# Editing a minibinder against a DUF2383 protein

A phenylalanine sits on the mostly helical surface of a DUF2383 domain-containing protein from Lewinellaceae, an oily ring among many acidic side chains. This protein is our target, and the binder is a 69-residue minibinder. All structures and binding outcomes here are computed, not measured.

Target sequence: MKTPYEIRPEGTDTTLSQIAMEHQQSAGYYRDISSAIRSADDTAANFFDSLAAYHEEMLQKINGILEDISGGVHTPSRSSETELKRQEAQLNRALQAKNVVELASLAHQNEEGISNSYEHALANTNLLDFAEEILHAQHQEILVWVNRADRYKTVPQDRNEHYD

Starting binder: MSPEDRKELRWRLIAALQAREAFERLEEAGSPSDQIQKAAEYFAKKQRKVADFIEEIAEEEAEEEEEES

Predicted starting complex, target first:
């Protein structure tokens, strides 16, 4: 008996779609933060634009995998009403930040959350081999941003500006 | 080479390229050395998987030619 091609695409599809949604939401979140702070702190705004661009790149890669799984057709997931409310609350909290250190802390927390989503997916999902391998590489790469956000929290206070 | 083999090779190539990119970005960022080393080892493993599959395809094609003779 042999069925080496029996694959459970629903598990891979669901997991990849959830991670794609997190990247899409994070890209929008960081773009909105960047726009809001640019006039007050151009350097911080550039950091958040770079972080958003990273998430846009990861989103494109995951959508490519989803297209391969579906034979060339993939419809992006839509955020639910609950997810939209959560996104709005998250952004409102970030826009109330008083300085770049507080914003960096929120970014670090968000990136750790996404890193944890990768860990959970890799540990608990029956993924197609190539999807697992690509997520493993992406998980390694997200550590760059976890580390950068963590280090950004320790920037000397003479660079802190109030955003009021 | 079969359509399935072409798809598998493409996937292995994509995995190797993404592993390389992760390693390079960790290195360029000055990440902790254990993170860089793990990414380097993972990239090397993915490169080996590409090479192994190419050898596997070549062996299968040689066997098919012998059976047809």
């Amino acid at each position: 008996m042999k069925t080496p091609y029996e694959i459970r695409p629903e598990g891979t599809d669901t997991t990849l779609s959830q991670i794609a949604m997190e990247h899409q939401q994070s890209a929008g979140y960081y773009r909105d933060i960047s726009s809001a702070i640019r006039s007050a702190d151009d350097t911080a705004a550039n950091f958040f634009d770079s972080l958003a661009a990273y998430h846009e790149e990861m989103l494109q890669k995951i959508n490519g995998i989803l297209e391969d799984i579906s034979g060339g057709v993939h419809t992006p997931s839509r955020s639910s009403e609950t997810e939209l409310k959560r996104q709005e609350a998250q952004l409102n909290r970030a826009l109330q930040a008083k300085n770049v250190v507080e914003l960096a802390s929120l970014a670090h927390q968000n990136e750790e959350g996404i890193s944890n989503s990768y860990e959970h997916a890799l540990a608990n999902t029956n993924l197609l081999d190539f999807a697992e391998e690509i997520l493993h590489a992406q998980h390694q790469e997200i550590l760059v941003w976890v580390n950068r956000a963590d280090r950004y929290k320790t920037v000397p206070q003479d660079r802190n500006e109030h955003y009021d | 080479m079969s359509p399935e083999d072409r798809k598998e090779l493409r996937w292995r190539l994509i995995a190797a390229l993404q592993a390389r990119e992760a390693f390079e970005r960790l290195e360029e960022a000055g990440s902790p050395s254990d993170q860089i080393q793990k990414a380097a080892e993972y990239f090397a493993k993915k490169q080996r998987k590409v090479a192994d599959f190419i050898e596997e395809i070549a062996e299968e094609e040689a066997e098919e030619e012998e059976e047809e003779s």

Along the binder's first helix, W11 rests on that phenylalanine, target F130, while R10, E21 and R25 form salt bridges. From the second helix, Y42 lies against target H136, and K46 and K49 pair with target E133. Each mutant is made from the current lead, the best design so far, and compared with it.

## Q18Y/S31M

How would you characterise the effect of Q18Y/S31M on binding?

Prediction: Strongly favourable, and this mutant becomes the current lead. In the binder's loop, S31 only grazes target V144 and N147, whereas methionine settles against both and L143. On the first helix, Y18 keeps the glutamine's partners, target K61 and I134. Better hydrophobic coverage plausibly outweighs what is lost: binder Q35's contacts with target L143 and N147, and binder Y42's hydrogen bond to the target backbone. Neither edit can take sole credit.

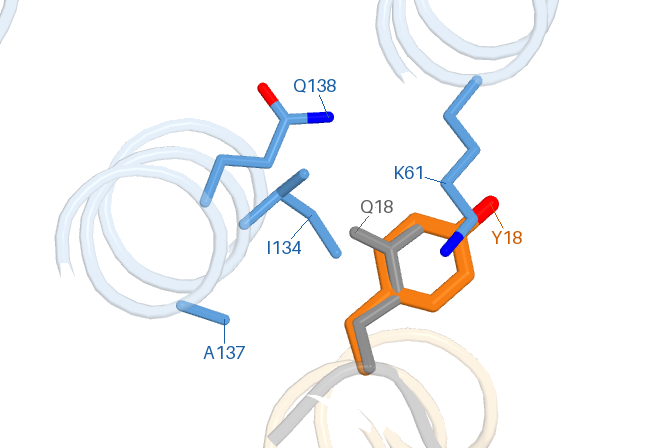
Q18Y beside target K61, I134, A137 and Q138, with the old side chain gray, the new one orange and target residues blue. Dashes in these pictures mark polar contacts in a single prediction; a bond that most other predictions lack is treated as absent in the text.

## R10L/Y18F

Is R10L/Y18F an improvement on the current lead?

Prediction: No, a large step backward, with no reliable placement on the target. Leucine cannot make R10's salt bridge to target D68, and phenylalanine removes the hydroxyl from the ring beside target K61 and I134. Either loss of polarity could be responsible.

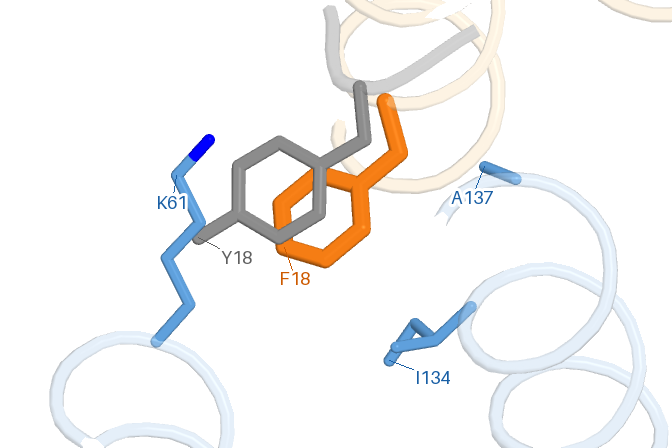
Y18F with target K61, I134 and A137.

## R25Y/M31W

What's the binding outcome of R25Y/M31W?

Prediction: A large reduction. R25's salt bridges to target E57 and E141 give way to a tyrosine that skims target Y54 and W145. Of the methionine's partners, tryptophan keeps only target V144. The binder shifts, and its L26 leaves target Q140. Lost charge pairing and awkward bulk may both contribute.

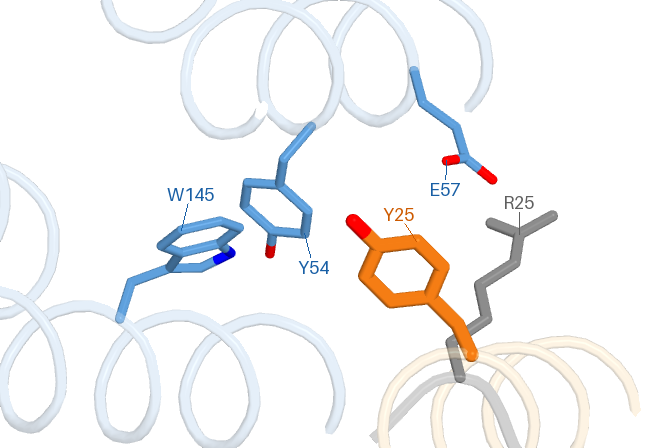
R25Y with target Y54, E57 and W145, the old binder laid onto the new pose.

## R10Y/K49R

What effect does R10Y/K49R have on binding?

Prediction: Unfavourable, as binding suffers. Y10 offers target D68 a hydrogen bond in place of a salt bridge, while R49 preserves the bridge to target E133. The missing charge at position 10 seems the likelier cause, and new hydrophobic contacts from binder W11 and I14 do not compensate.

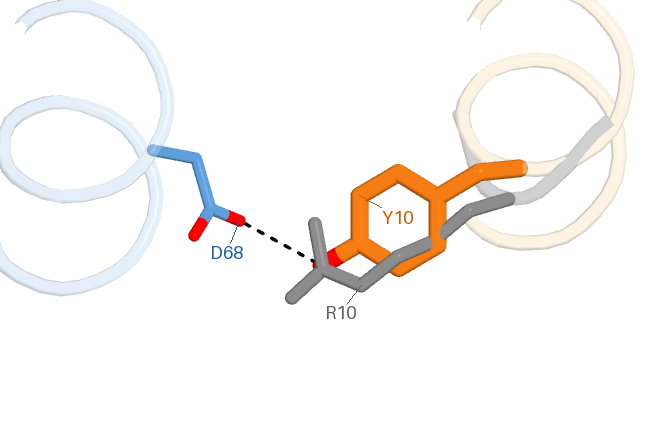
R10Y beside target D68.

## K7M

Would you expect K7M to improve on the current lead?

Prediction: No, the two are roughly equal, so the lead stays. Early in the first helix, K7 donates a hydrogen bond to the backbone of target D68, whereas methionine finds no lasting partner. That bond may be dispensable, or offset by a new one between binder A29's backbone and target R151.

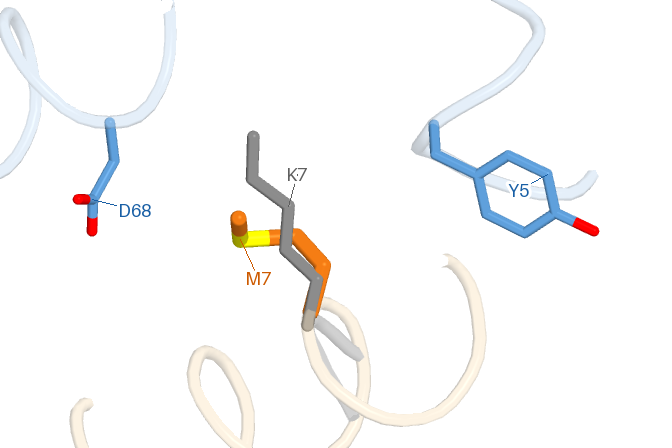
K7M with target Y5 and D68.

## W11Y/Y42L

What happens to binding with W11Y/Y42L?

Prediction: A reduction. Y11 retains the tryptophan's hydrogen bond to target D68 and its contact with target F130. L42, however, gives up target H136 and merely brushes Q140. This suggests that a ring suits the histidine better, though the paired edits leave the cause open.

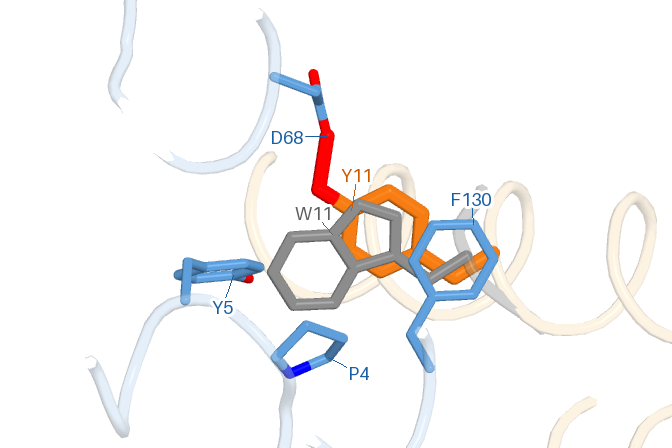
W11Y with target P4, Y5, D68 and F130.

## A19F/A29I

How would you describe the effect of A19F/A29I?

Prediction: Strongly unfavourable, with no dependable bound arrangement. In the lead, these first-helix alanines lightly touch the target, A19 at A137 and A29 at V144, R148 and R151. Light contact need not mean spare room, and either larger side chain might hold the helices apart.

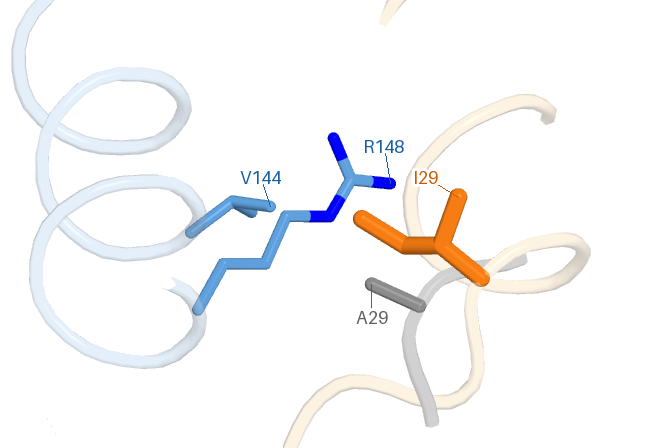
A29I with target V144 and R148, the mutant laid onto the earlier design's pose.

## K7R

Does K7R improve on the current lead?

Prediction: Yes, an improvement, and R7 is carried forward. Arginine keeps the positive charge but loses the lysine's hydrogen bond to the backbone of target D68 and gains no stable partner. The contacts do not explain this result.

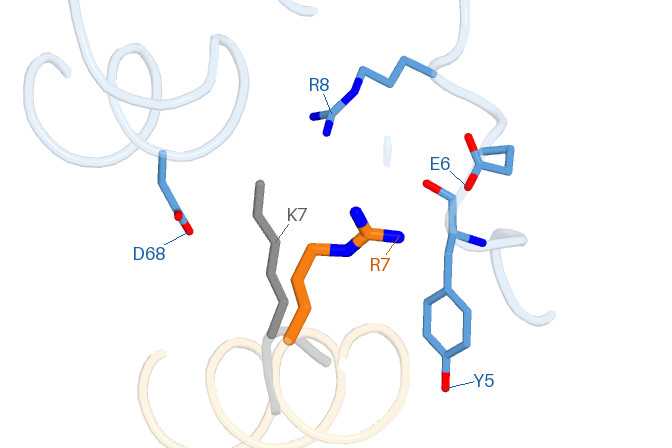
K7R with target Y5, E6, R8 and D68.

## A19E/E21K

What's the binding outcome of A19E/E21K?

Prediction: A large reduction. E19 gains a hydrogen bond to target H136 and lies against A137, but K21 forfeits the salt bridge to target K61. The binder shifts, gaining contacts around target D68 while its I14 leaves target F130 and its A22 leaves target E141. Reversing the charge beside K61 may be costly, as may enlarging position 19.

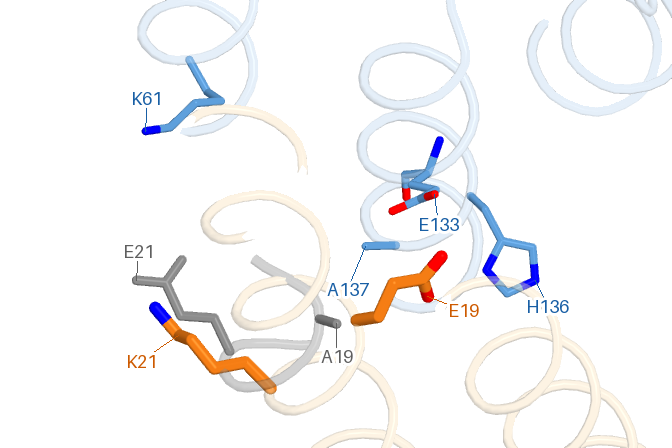
A19E/E21K with target K61, E133, H136 and A137.

## E4D/A29R

How does E4D/A29R affect binding?

Prediction: Binding suffers greatly, and the binder cannot be placed with confidence. In the lead, binder E4 has no regular partner, while A29 sits against target V144. Suspicion therefore falls on A29R, which brings bulk and positive charge near target R148, although it is not tested alone.

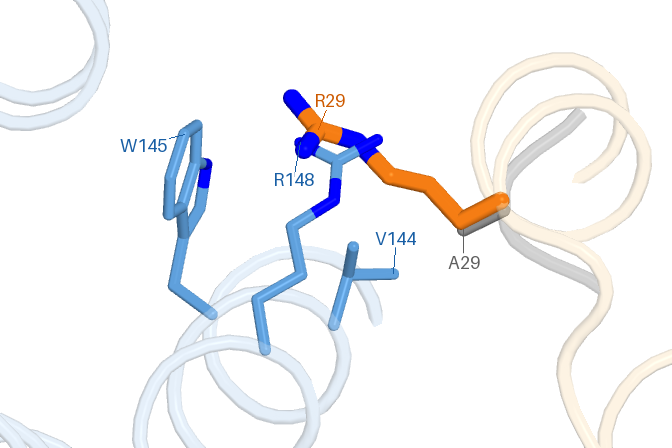
A29R with target V144, W145 and R148, the mutant laid onto the earlier design's pose.

## M31I

Is the M31I mutant better than the current lead?

Prediction: No, a large step backward, leaving no trustworthy pose. The loop methionine spreads across target L143, V144 and N147. Isoleucine is also hydrophobic, but shorter and branched near the backbone, so reach and flexibility probably matter here.

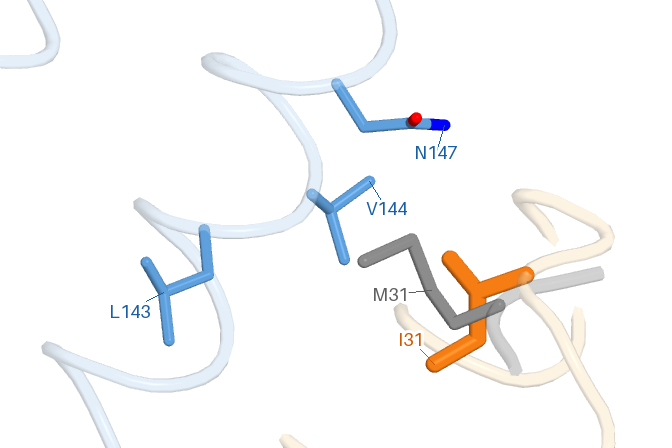
M31I with target L143, V144 and N147.

## R7F

What does R7F do to binding?

Prediction: It brings a reduction. Where R7 has no settled contact, F7 reaches target F130. Binder W11 also gains contacts, but binder I14 loses its place on F130. The new ring may disturb existing packing, though the contacts give no clear explanation.

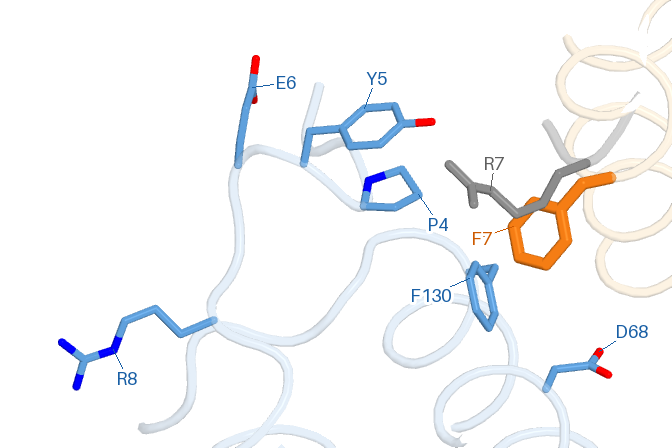
R7F with target P4, Y5, E6, R8, D68 and F130.

## W11R/K46M

How would you characterise the effect of W11R/K46M?

Prediction: Favourable, as binding improves, and both edits join the lead. R11 still lies against target F130, and replaces the tryptophan's hydrogen bond with salt bridges to target E6 and D68. Arginine's hydrocarbon stem and charged tip seem suited to a ring flanked by acids. M46 stays against target E133 without the lysine's salt bridge. The two contributions cannot be separated.

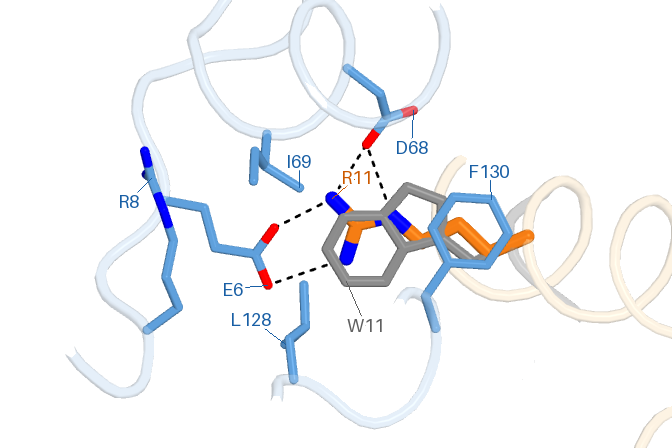
W11R with target E6, R8, D68, I69, L128 and F130.

## A22L/Q35Y

Would A22L/Q35Y be an improvement on the current lead?

Prediction: No, a large step backward, with no convincing docked position. In the lead, binder A22 nestles against target A137 and E141, while Q35, on the second helix, hardly reaches target L143. Crowding at position 22 is a reasonable guess, but the tyrosine could also interfere.

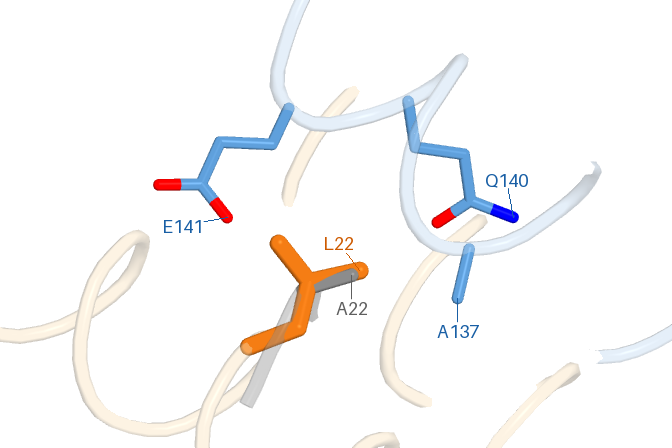
A22L with target A137, Q140 and E141.

## Y42F

What's the binding outcome of Y42F?

Prediction: No meaningful shift, so the lead keeps Y42. Phenylalanine maintains the contact with target H136 and also leans on target E133. The hydroxyl appears dispensable as long as the ring remains.

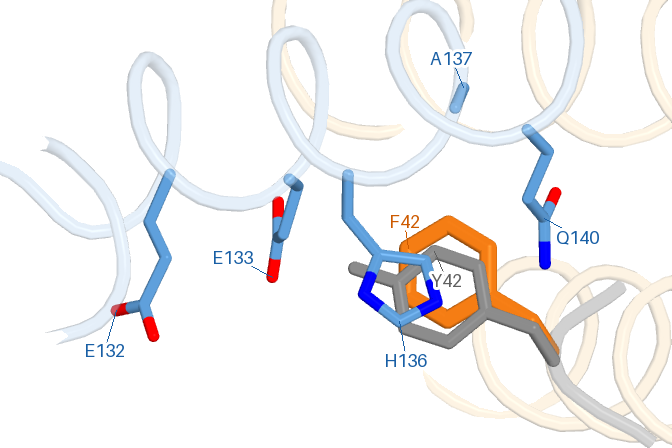
Y42F with target E132, E133, H136, A137 and Q140.

## I14L

What effect would you expect from I14L?

Prediction: Neutral, with binding essentially unaltered, and I14 stays. From the first helix, both isomers rest on target F130. This contact seems to accept either branching pattern in a hydrophobic side chain.

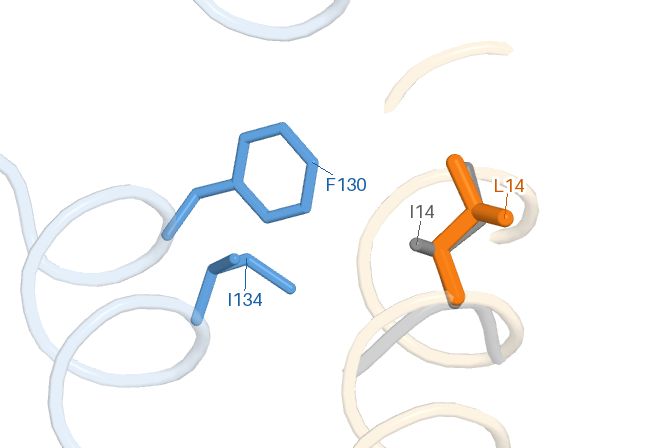
I14L with target F130 and I134.

## A15V/Y42W

Does A15V/Y42W do better than the current lead?

Prediction: No, it is roughly equal and is not kept. Binder A15 touches target E133, and valine adds F130 and I134. W42 keeps target H136, hydrogen-bonds to it and reaches E133. Binder I14 meanwhile loses target F130, so the edits may be redistributing packing for little net gain.

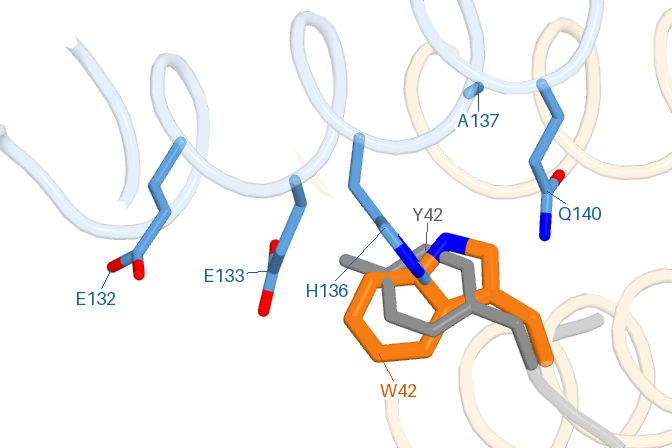
Y42W with target E132, E133, H136, A137 and Q140.

## R7K/Y42F

How does binding fare with R7K/Y42F?

Prediction: No meaningful shift, and the lead stands. R7, which in this lead touches target T3, becomes a lysine paired with target E6. F42 again meets target E133 and H136. Since Y42F alone is neutral, lysine and arginine now seem interchangeable at position 7, so arginine's earlier advantage may depend on its neighbours.

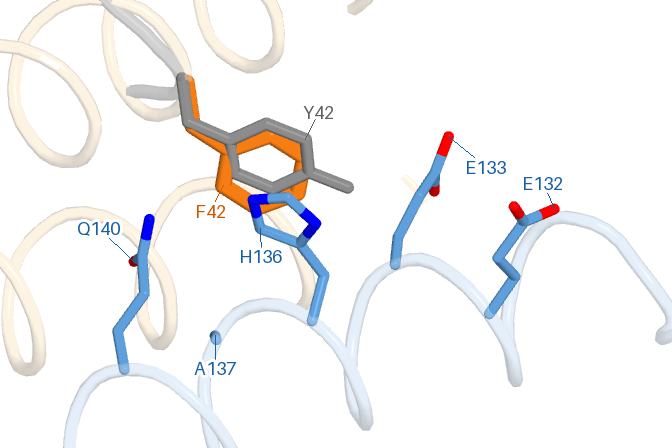
Y42F, from R7K/Y42F, with target E132, E133, H136, A137 and Q140.

## What this target wants from a binder

The best design overall carries K7R/W11R/Q18Y/S31M/K46M. It is predicted to bind far better than the starting binder, with a confidently modelled interface.

Final binder: MSPEDRRELRRRLIAALYAREAFERLEEAGMPSDQIQKAAEYFAKMQRKVADFIEEIAEEEAEEEEEES

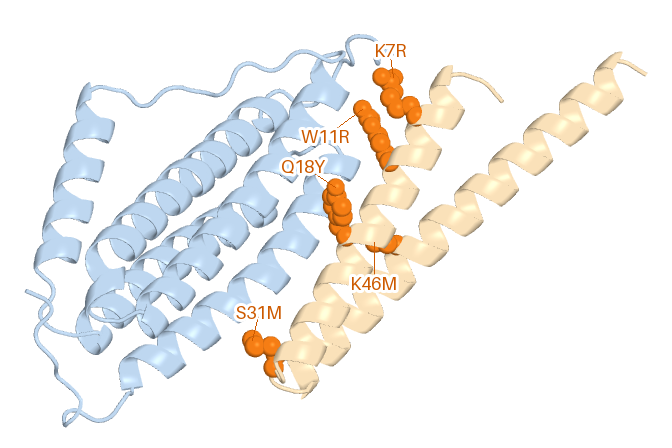
The final complex, with the target pale blue, the binder pale orange and side chains that differ from the start as orange spheres.

The predictions favor a first helix that complements the target's charges: binder R10 at target D68, R11 at E6 and D68, R25 at E57 and E141, and E21 at K61. On the second helix, binder K49 pairs with target E133, with M46 resting alongside.

For packing, they favor tyrosine at binder position 18 against target K61 and I134, and a flexible methionine at 31 across target L143, V144 and N147. Binder L26, never edited, covers target Q140 and V144. Position 14 accepts isoleucine or leucine against target F130, and position 42 accepts tyrosine, phenylalanine or apparently tryptophan against target H136.

The predictions disfavor isoleucine at binder position 31 and phenylalanine at 7. With less certainty, because those edits come in pairs, they also advise against removing the charges at 10, 21 and 25, losing the ring at 42, placing tryptophan at 31, or enlarging the alanines at 19, 22 and 29.